# Designing a minibinder for ferredoxin–NADP reductase

This site on bacterial ferredoxin–NADP reductase poses a mixed chemical problem. Small nonpolar patches of valine and tyrosine lie among lysines, arginines, acidic side chains and exposed backbone. A binder has to cover the greasy parts while offering partners to the polar groups it takes away from water.

Target sequence: MAHAATRTFEVPVNIYRPASPFRGKALQNINLTPDDPDNDVRHVVLDLSGGDLRYFEGQSIGIVPPGTDAQGKPHKLRLYSIASSRIGDNKDGKTVSLCVKRVVYKHPETGEIVRGVASNFICDLAPGDDVSITGPTGKTFLLPEDPSTNLVLIATGTGIAPFRAFLRRIYDEMDTPWQGKVWLFFGMQNSNSYLYQDELAGYTAKGDFEIVEAISREQKNAQGGRMYVQHRIAEHAAALWELISGGNTYTYICGLKGMEDGIDDAFTAAAAAKDTVWKDYRYNLKQSGFWHVETY

Starting minibinder, 88 residues: MSFKNSFELYEYLLFLAQELDMSKDELIKFLKRQLKKDNGKNKEFIESILKALESDDDGDDTTFHFVVDDQPFKLTTSEIVDLLVKYQ

Backbone model:
Amino acid sequence: MAHAATRTFEVPVNIYRPASPFRGKALQNINLTPDDPDNDVRHVVLDLSGGDLRYFEGQSIGIVPPGTDAQGKPHKLRLYSIASSRIGDNKDGKTVSLCVKRVVYKHPETGEIVRGVASNFICDLAPGDDVSITGPTGKTFLLPEDPSTNLVLIATGTGIAPFRAFLRRIYDEMDTPWQGKVWLFFGMQNSNSYLYQDELAGYTAKGDFEIVEAISREQKNAQGGRMYVQHRIAEHAAALWELISGGNTYTYICGLKGMEDGIDDAFTAAAAAKDTVWKDYRYNLKQSGFWHVETY
Amino acid sequence: MSFKNSFELYEYLLFLAQELDMSKDELIKFLKRQLKKDNGKNKEFIESILKALESDDDGDDTTFHFVVDDQPFKLTTSEIVDLLVKYQ
Repeated sequence: MAHAATRTFEVPVNIYRPASPFRGKALQNINLTPDDPDNDVRHVVLDLSGGDLRYFEGQSIGIVPPGTDAQGKPHKLRLYSIASSRIGDNKDGKTVSLCVKRVVYKHPETGEIVRGVASNFICDLAPGDDVSITGPTGKTFLLPEDPSTNLVLIATGTGIAPFRAFLRRIYDEMDTPWQGKVWLFFGMQNSNSYLYQDELAGYTAKGDFEIVEAISREQKNAQGGRMYVQHRIAEHAAALWELISGGNTYTYICGLKGMEDGIDDAFTAAAAAKDTVWKDYRYNLKQSGFWHVETY
Repeated sequence: MSFKNSFELYEYLLFLAQELDMSKDELIKFLKRQLKKDNGKNKEFIESILKALESDDDGDDTTFHFVVDDQPFKLTTSEIVDLLVKYQ
């Protein structure tokens, strides 16, 4: 198996550390799911002016919520995948964007609604609010440099964030248009929570880019159950196997932990038809730099 | 109180660890209380996670099988613990 190309430039990391974060400001907070009563997902743009924070697509930043916990200790940072390209949504090199779902939980014993600390802080940001930022982090979940490479992108929910960043970079910003196939498999609960739908659709006109959707509460798989992203992978498994086994394809998976097993099942069958044990082949893809997973 | 199944307890553990900054020691205390209140329904799950959290060793790596909305998925003890201590 060939190795993925070594990057020709230094990846920025830990420009701001948790002990001395950058004090940024919120610029925008856009509700991405205004018609979804069950989910509250925000696109938040943070101002980096006055500091030295730089990042590449696929990296994360840390957000440190203000104040202290019940024991008087500072809140711990939380990492969020960056949703913007390296020049930011305003294309001035002075912003970073995040895609954040508000997390709340109904206490199983009392029925009390409990709000997650970091996600609610971010989703409540108003323009001008202070935000403590660390990082960036991540050296491996990054775009390859060769525009002839193929990209298989598998996302659920807010796991779309790094792929929005990738697509903006490769279709709006690079001097050499991306030449390889880009295949996005995107799972979501319902059409009202389809993050970045119009923007993503616009990229289908800019290159060999295809979106395959799995809308679990609106679509049925072949067995009559809910359509999850792994079912769409299974429908395309032979073509995906040919693409992945061809030696110039990077695969990225971001989102819910549970989808990994279904993806493995789909590829196990496809690889077995070619006398290949998928788990061994996947391990080699990972060790060679062609298989990247960020799940939660 | 009680959880319908181990998947609900798993989701709540993640919320405590990742969204409320609950420490490893606090998670251990929570799980010990849950074991006393549990009528055996989640006993294997609770004991496996406690053993791994308390020992800091690679213990026996039990695989837990869940079915959520007709979708099977699985997690090992190691995978669950890694998620629980991610921000510790």

Every structure and outcome here is computed by a predictive model, not measured in an assay.

At the start, the binder's first helix rests on the target around Val103, Tyr105 and Val114, while its second strand and fourth helix meet a patch around target Tyr228, Lys257 and Asp261. Each mutant is made from, and compared with, the best design so far, called the parent.

1. Changing alanine 17 to glutamate and glutamate 19 to alanine, both in the first helix, is predicted to be severely harmful. In the parent, Ala17 only grazes target Arg78, but Glu19 lies against target Val103 and Gly116 and shares a backbone hydrogen bond with Val117. The mutant cannot be placed reliably on the target. Alanine may be too short to preserve that packing, though either mutation could be responsible.

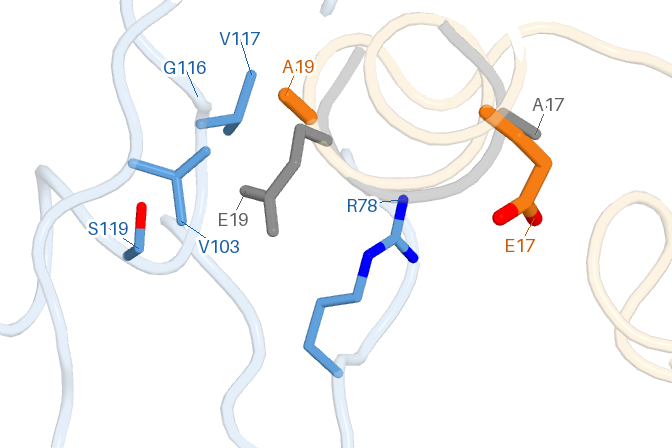
Alanine 17 to glutamate and glutamate 19 to alanine, overlaid on the parent's pose near target Arg78, Val103 and Val117, with old side chains gray, new ones orange and target residues blue. Dashes in these pictures mark polar contacts in a single prediction; the text follows the consensus of the predictions, so the two can differ.

2. Glutamine 18 to glutamate in the first helix, with valine 85 to serine in the fourth, is predicted to be very harmful. Binder Gln18 hydrogen-bonds through its backbone to target Arg78, Val85 has no lasting contact, and the mutant yields no trustworthy complex. An acid near arginine looks attractive, but a backbone bond needs no charged side chain, and serine may weaken the binder's helix.

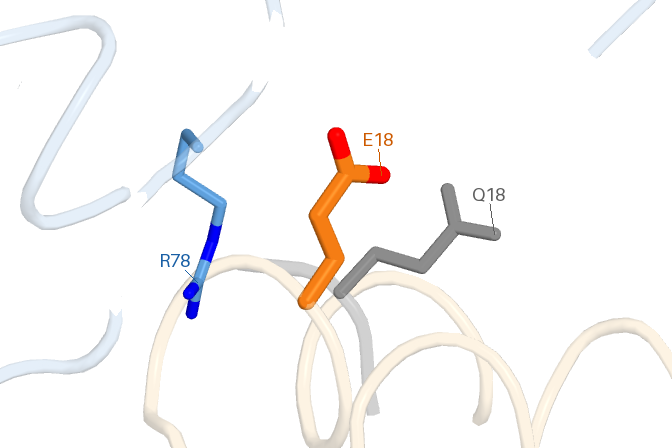
Glutamine 18 to glutamate, beside target Arg78.

3. In the second strand, glutamine 71 to glutamate and lysine 74 to serine are together predicted to be severely harmful. The parent's Gln71 rests on target Tyr228, while Lys74 engages target Asp261 through packing, a backbone hydrogen bond and a salt bridge. No convincing arrangement survives, perhaps because the strand loses that bridge and turns more negative beside an acidic partner.

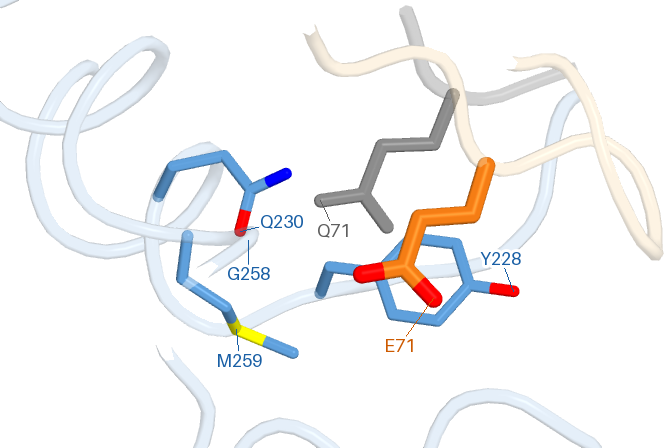
Glutamine 71 to glutamate, with target Tyr228, Gln230 and Gly258.

4. Leucine 84 to isoleucine, in the fourth helix, is predicted to be harmful. Neither side chain keeps steady contact with the target, so the contacts do not explain this result.

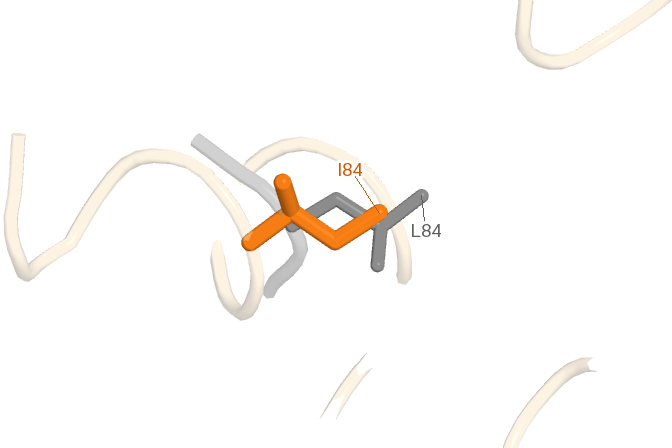
Leucine 84 to isoleucine, with no target residue near enough to show.

5. The prediction for leucine 20 to valine, in the loop after the first helix, is that it is harmful. Leucine leans on target Val114, whereas the shorter valine merely brushes Val114 and Val117. Hydrogen bonds appear elsewhere, but binder Lys74 stops packing against target Asp261. Lost reach is a plausible cause, and the starting design remains the parent.

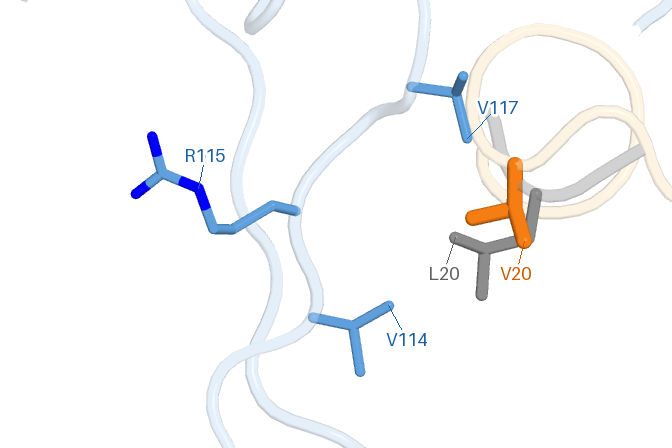
Leucine 20 to valine, near target Val114, Arg115 and Val117.

6. Leucine 20 to glutamine, paired with leucine 75 to isoleucine in the second strand, is predicted to be helpful. Gln20 trades nonpolar contact with target Val114 for a hydrogen bond to the backbone of target Arg115, a job suited to its long side chain and terminal amide. Ile75 stays against target Lys257, now joined by binder Phe73, and binder Phe15 gains contact with target Arg115. Neither mutation can be credited alone, and both enter the new parent.

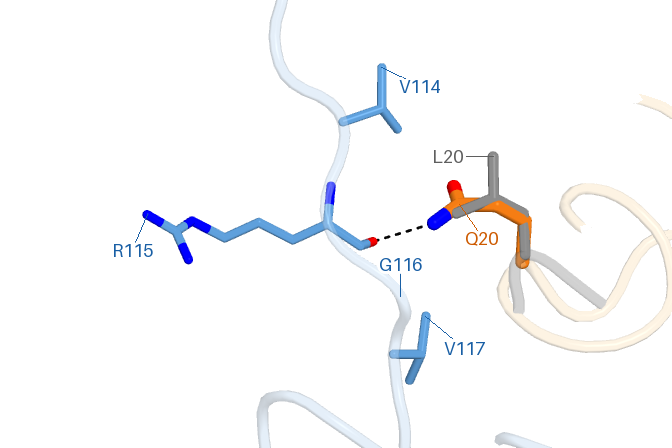
Leucine 20 to glutamine, alongside target Val114 through Val117.

7. Two charge reversals, glutamate 19 to arginine and glutamate 79 to arginine, are predicted to be highly harmful as a pair. In this parent, Glu19 also hydrogen-bonds to target Ser119, and Glu79, in the fourth helix, forms a salt bridge with target Lys257. The mutant has no dependable placement. Arginine cannot replace glutamate as a hydrogen-bond acceptor and would probably repel that lysine.

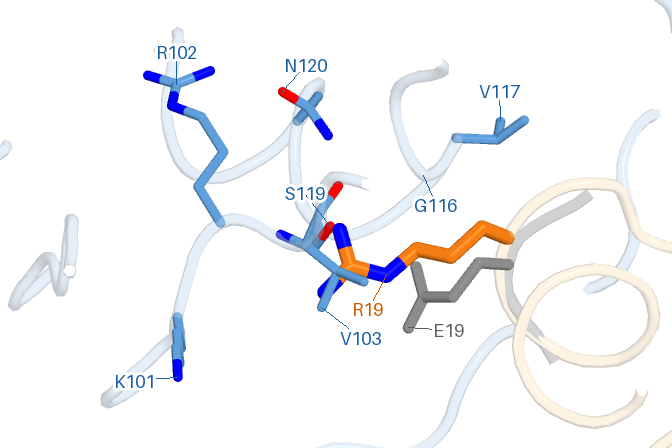
Glutamate 19 to arginine, overlaid on the parent's pose among target Val103, Gly116, Val117 and Ser119.

8. Combining leucine 84 to isoleucine with valine 85 to leucine is predicted to be harmless, with no real gain, so the parent stays. Neither position holds onto the target before or after, although binder neighbors Leu83, Lys86 and Tyr87 gain contacts with target Tyr296, Thr295 and Arg78, respectively. Leu85 may offset the earlier cost of Ile84, but the parent has also changed since then.

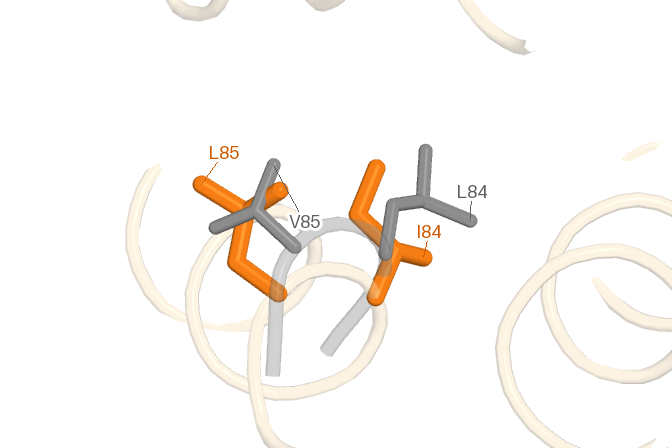
Leucine 84 to isoleucine and valine 85 to leucine, with no target residue close enough to draw.

9. A mutant carrying glutamate 19 to isoleucine and glutamate 79 to glutamine is predicted to be severely harmful. It gives no reliable complex. Isoleucine's side chain cannot hydrogen-bond to target Ser119, and glutamine cannot form a salt bridge with target Lys257. Removing both acids thus seems costly even without adding positive charge, though their shares are unknown.

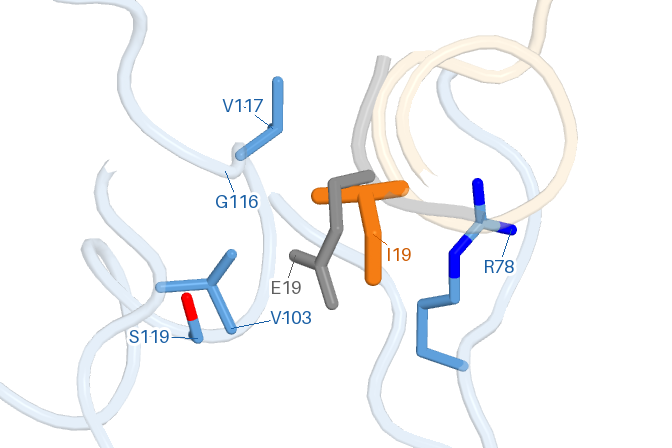
Glutamate 19 to isoleucine, with target Val103, Gly116 and Ser119.

10. Trimming isoleucine 75 to valine is predicted to be harmful. Isoleucine presses against target Lys257, while valine, one carbon smaller, scarcely reaches it. Binder Met1 also shifts from target His107 to Glu109. Lysine's long hydrocarbon stem is a packing surface, which the larger side chain probably covers better.

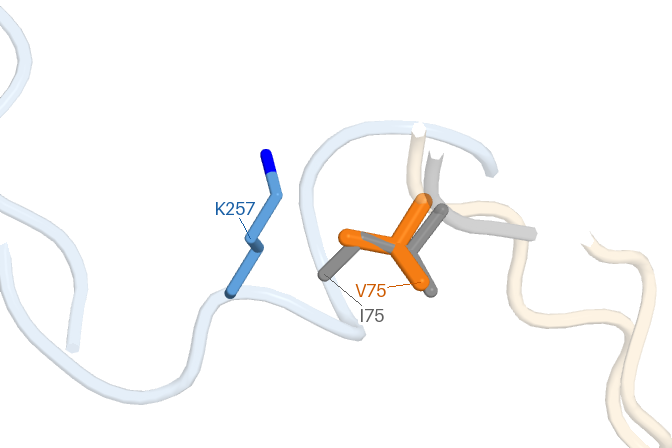
Isoleucine 75 to valine, next to target Lys257.

11. Lysine 37 to glutamate in the second helix, together with aspartate 70 to glutamate in the loop before the second strand, is predicted to be helpful. Neither position has a stable target contact in the parent, and Glu37 gains none. The longer Glu70 hydrogen-bonds to the backbone of target Arg226, and the backbone of binder Asp69 bonds to target Tyr228, although binder Lys74 loses its salt bridge to target Asp261. Extra reach may explain the gain, but the mutations are not tested separately. Both carry forward.

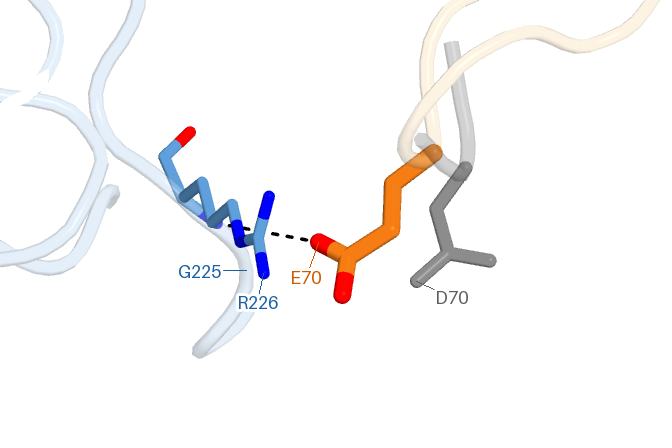
Aspartate 70 to glutamate, by target Gly225 and Arg226.

12. In the second strand, proline 72 to serine is predicted to be harmless. Both residues only skim target Gly258, suggesting that little depends on the ring. Binder Asp69 gains contacts with target Arg217 and Arg226, while binder Phe15 slips off target Val104. With no net benefit, the parent is kept.

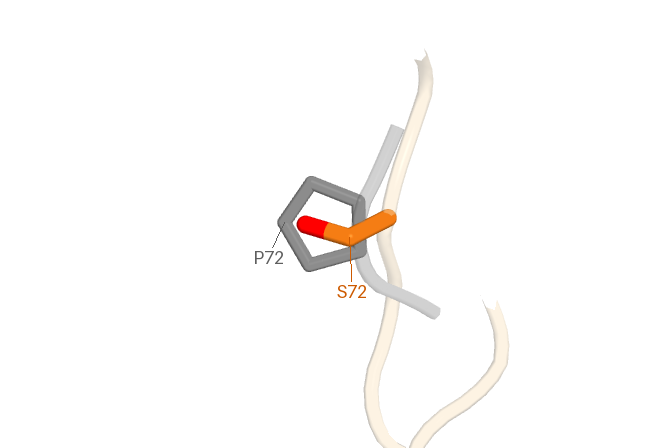
Proline 72 to serine, with no target residue within drawing range.

13. Alanine 17 to serine plus glutamine 71 to glycine is predicted to be very harmful. The backbone hydrogen bond that the parent's Ala17 now makes to target Arg78 disappears. Glycine gives up binder Gln71's packing on target Tyr228 and hydrogen bond to Gln230. Binder Glu70 moves against that tyrosine and loses its bond to target Arg226. Glycine may also loosen the strand, but both patches suffer, so the blame cannot be assigned.

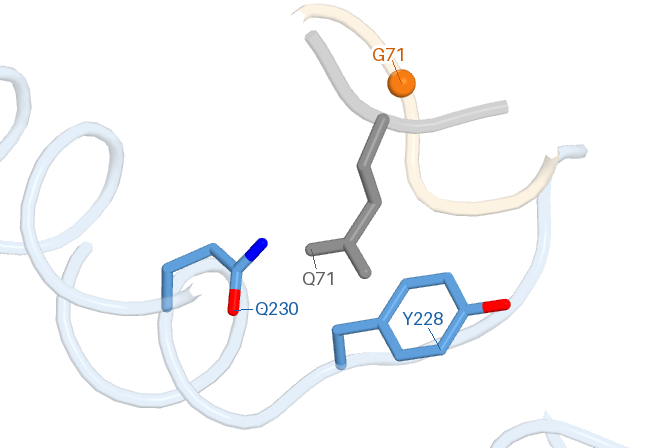
Glutamine 71 to glycine, with target Tyr228 and Gln230.

14. At the binder's C-terminus, glutamine 88 to glutamate is predicted to be harmless but no improvement, and it is not kept. A hydrogen bond to target Lys76 becomes a salt bridge, and binder Phe15 loses touch with target Val104. At a chain end, mobility and competing water may leave a charge pair worth little extra.

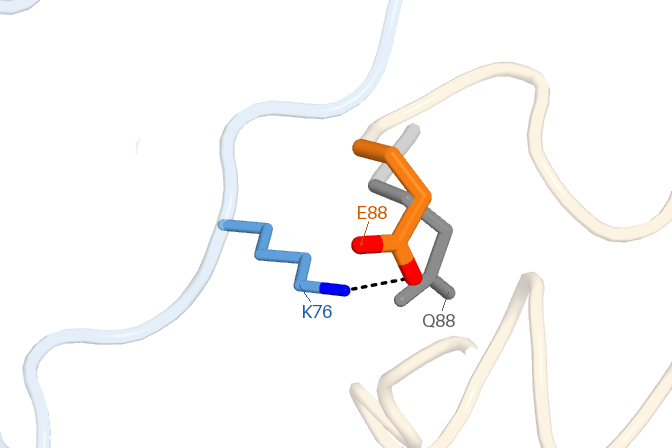
Glutamine 88 to glutamate, beside target Lys76.

15. Changing lysine 74 to arginine, in the second strand, is predicted to be helpful. Arginine keeps the packing and backbone hydrogen bond with target Asp261 and adds salt bridges to both Asp261 and Asp265. Its broad guanidinium group probably spans the two acids better than lysine's amine can. Binder Asp21 and Pro72 gain contacts with target Lys76 and Asp261, respectively, while binder Phe15 and Ile75 lose theirs with target Val104 and Lys257. The mutation is kept.

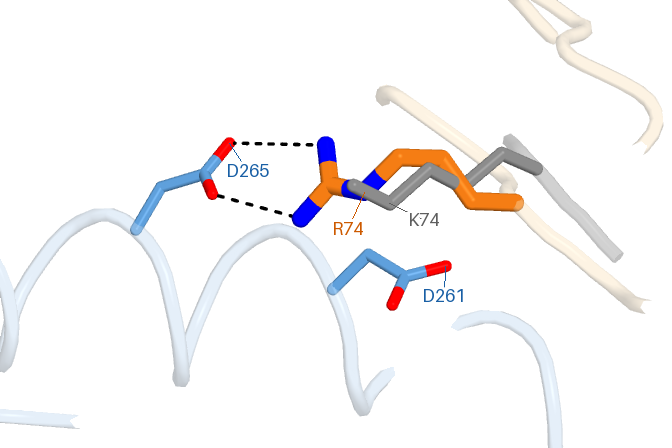
Lysine 74 to arginine, with target Asp261 and Asp265.

The best design combines leucine 20 to glutamine, lysine 37 to glutamate, aspartate 70 to glutamate, lysine 74 to arginine and leucine 75 to isoleucine. It is predicted to be far better than the start, with a confidently modelled interface.

Final sequence: MSFKNSFELYEYLLFLAQEQDMSKDELIKFLKRQLKEDNGKNKEFIESILKALESDDDGDDTTFHFVVDEQPFRITTSEIVDLLVKYQ

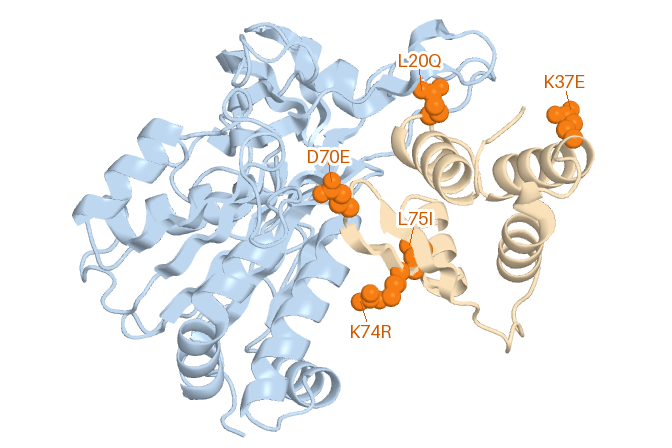
The final complex, with the target pale blue, the binder pale orange and side chains that differ from the start as orange spheres.

The predictions favor a binder that holds two patches. On the first, aromatic binder residues Tyr12 and Phe15 cover the area around target Tyr105, and the binder's backbone at positions 17 and 18 meets target Arg78. Long polar side chains suit positions 19 and 20, with glutamate reaching target Ser119 and glutamine the backbone of target Arg115.

On the second patch, they favor glutamate at binder position 70 near target Arg226, glutamine at 71 against target Tyr228, and glutamate at 79 facing target Lys257. Arginine at 74, bridging the target's aspartates, is the only gain traced to a single mutation.

The predictions argue against shortening position 20 or 75 to valine, and against isoleucine alone at 84. They also counsel keeping the binder's Gln18, Glu19, Gln71 and Glu79: every mutant that replaces one fares much worse, although each carries two mutations.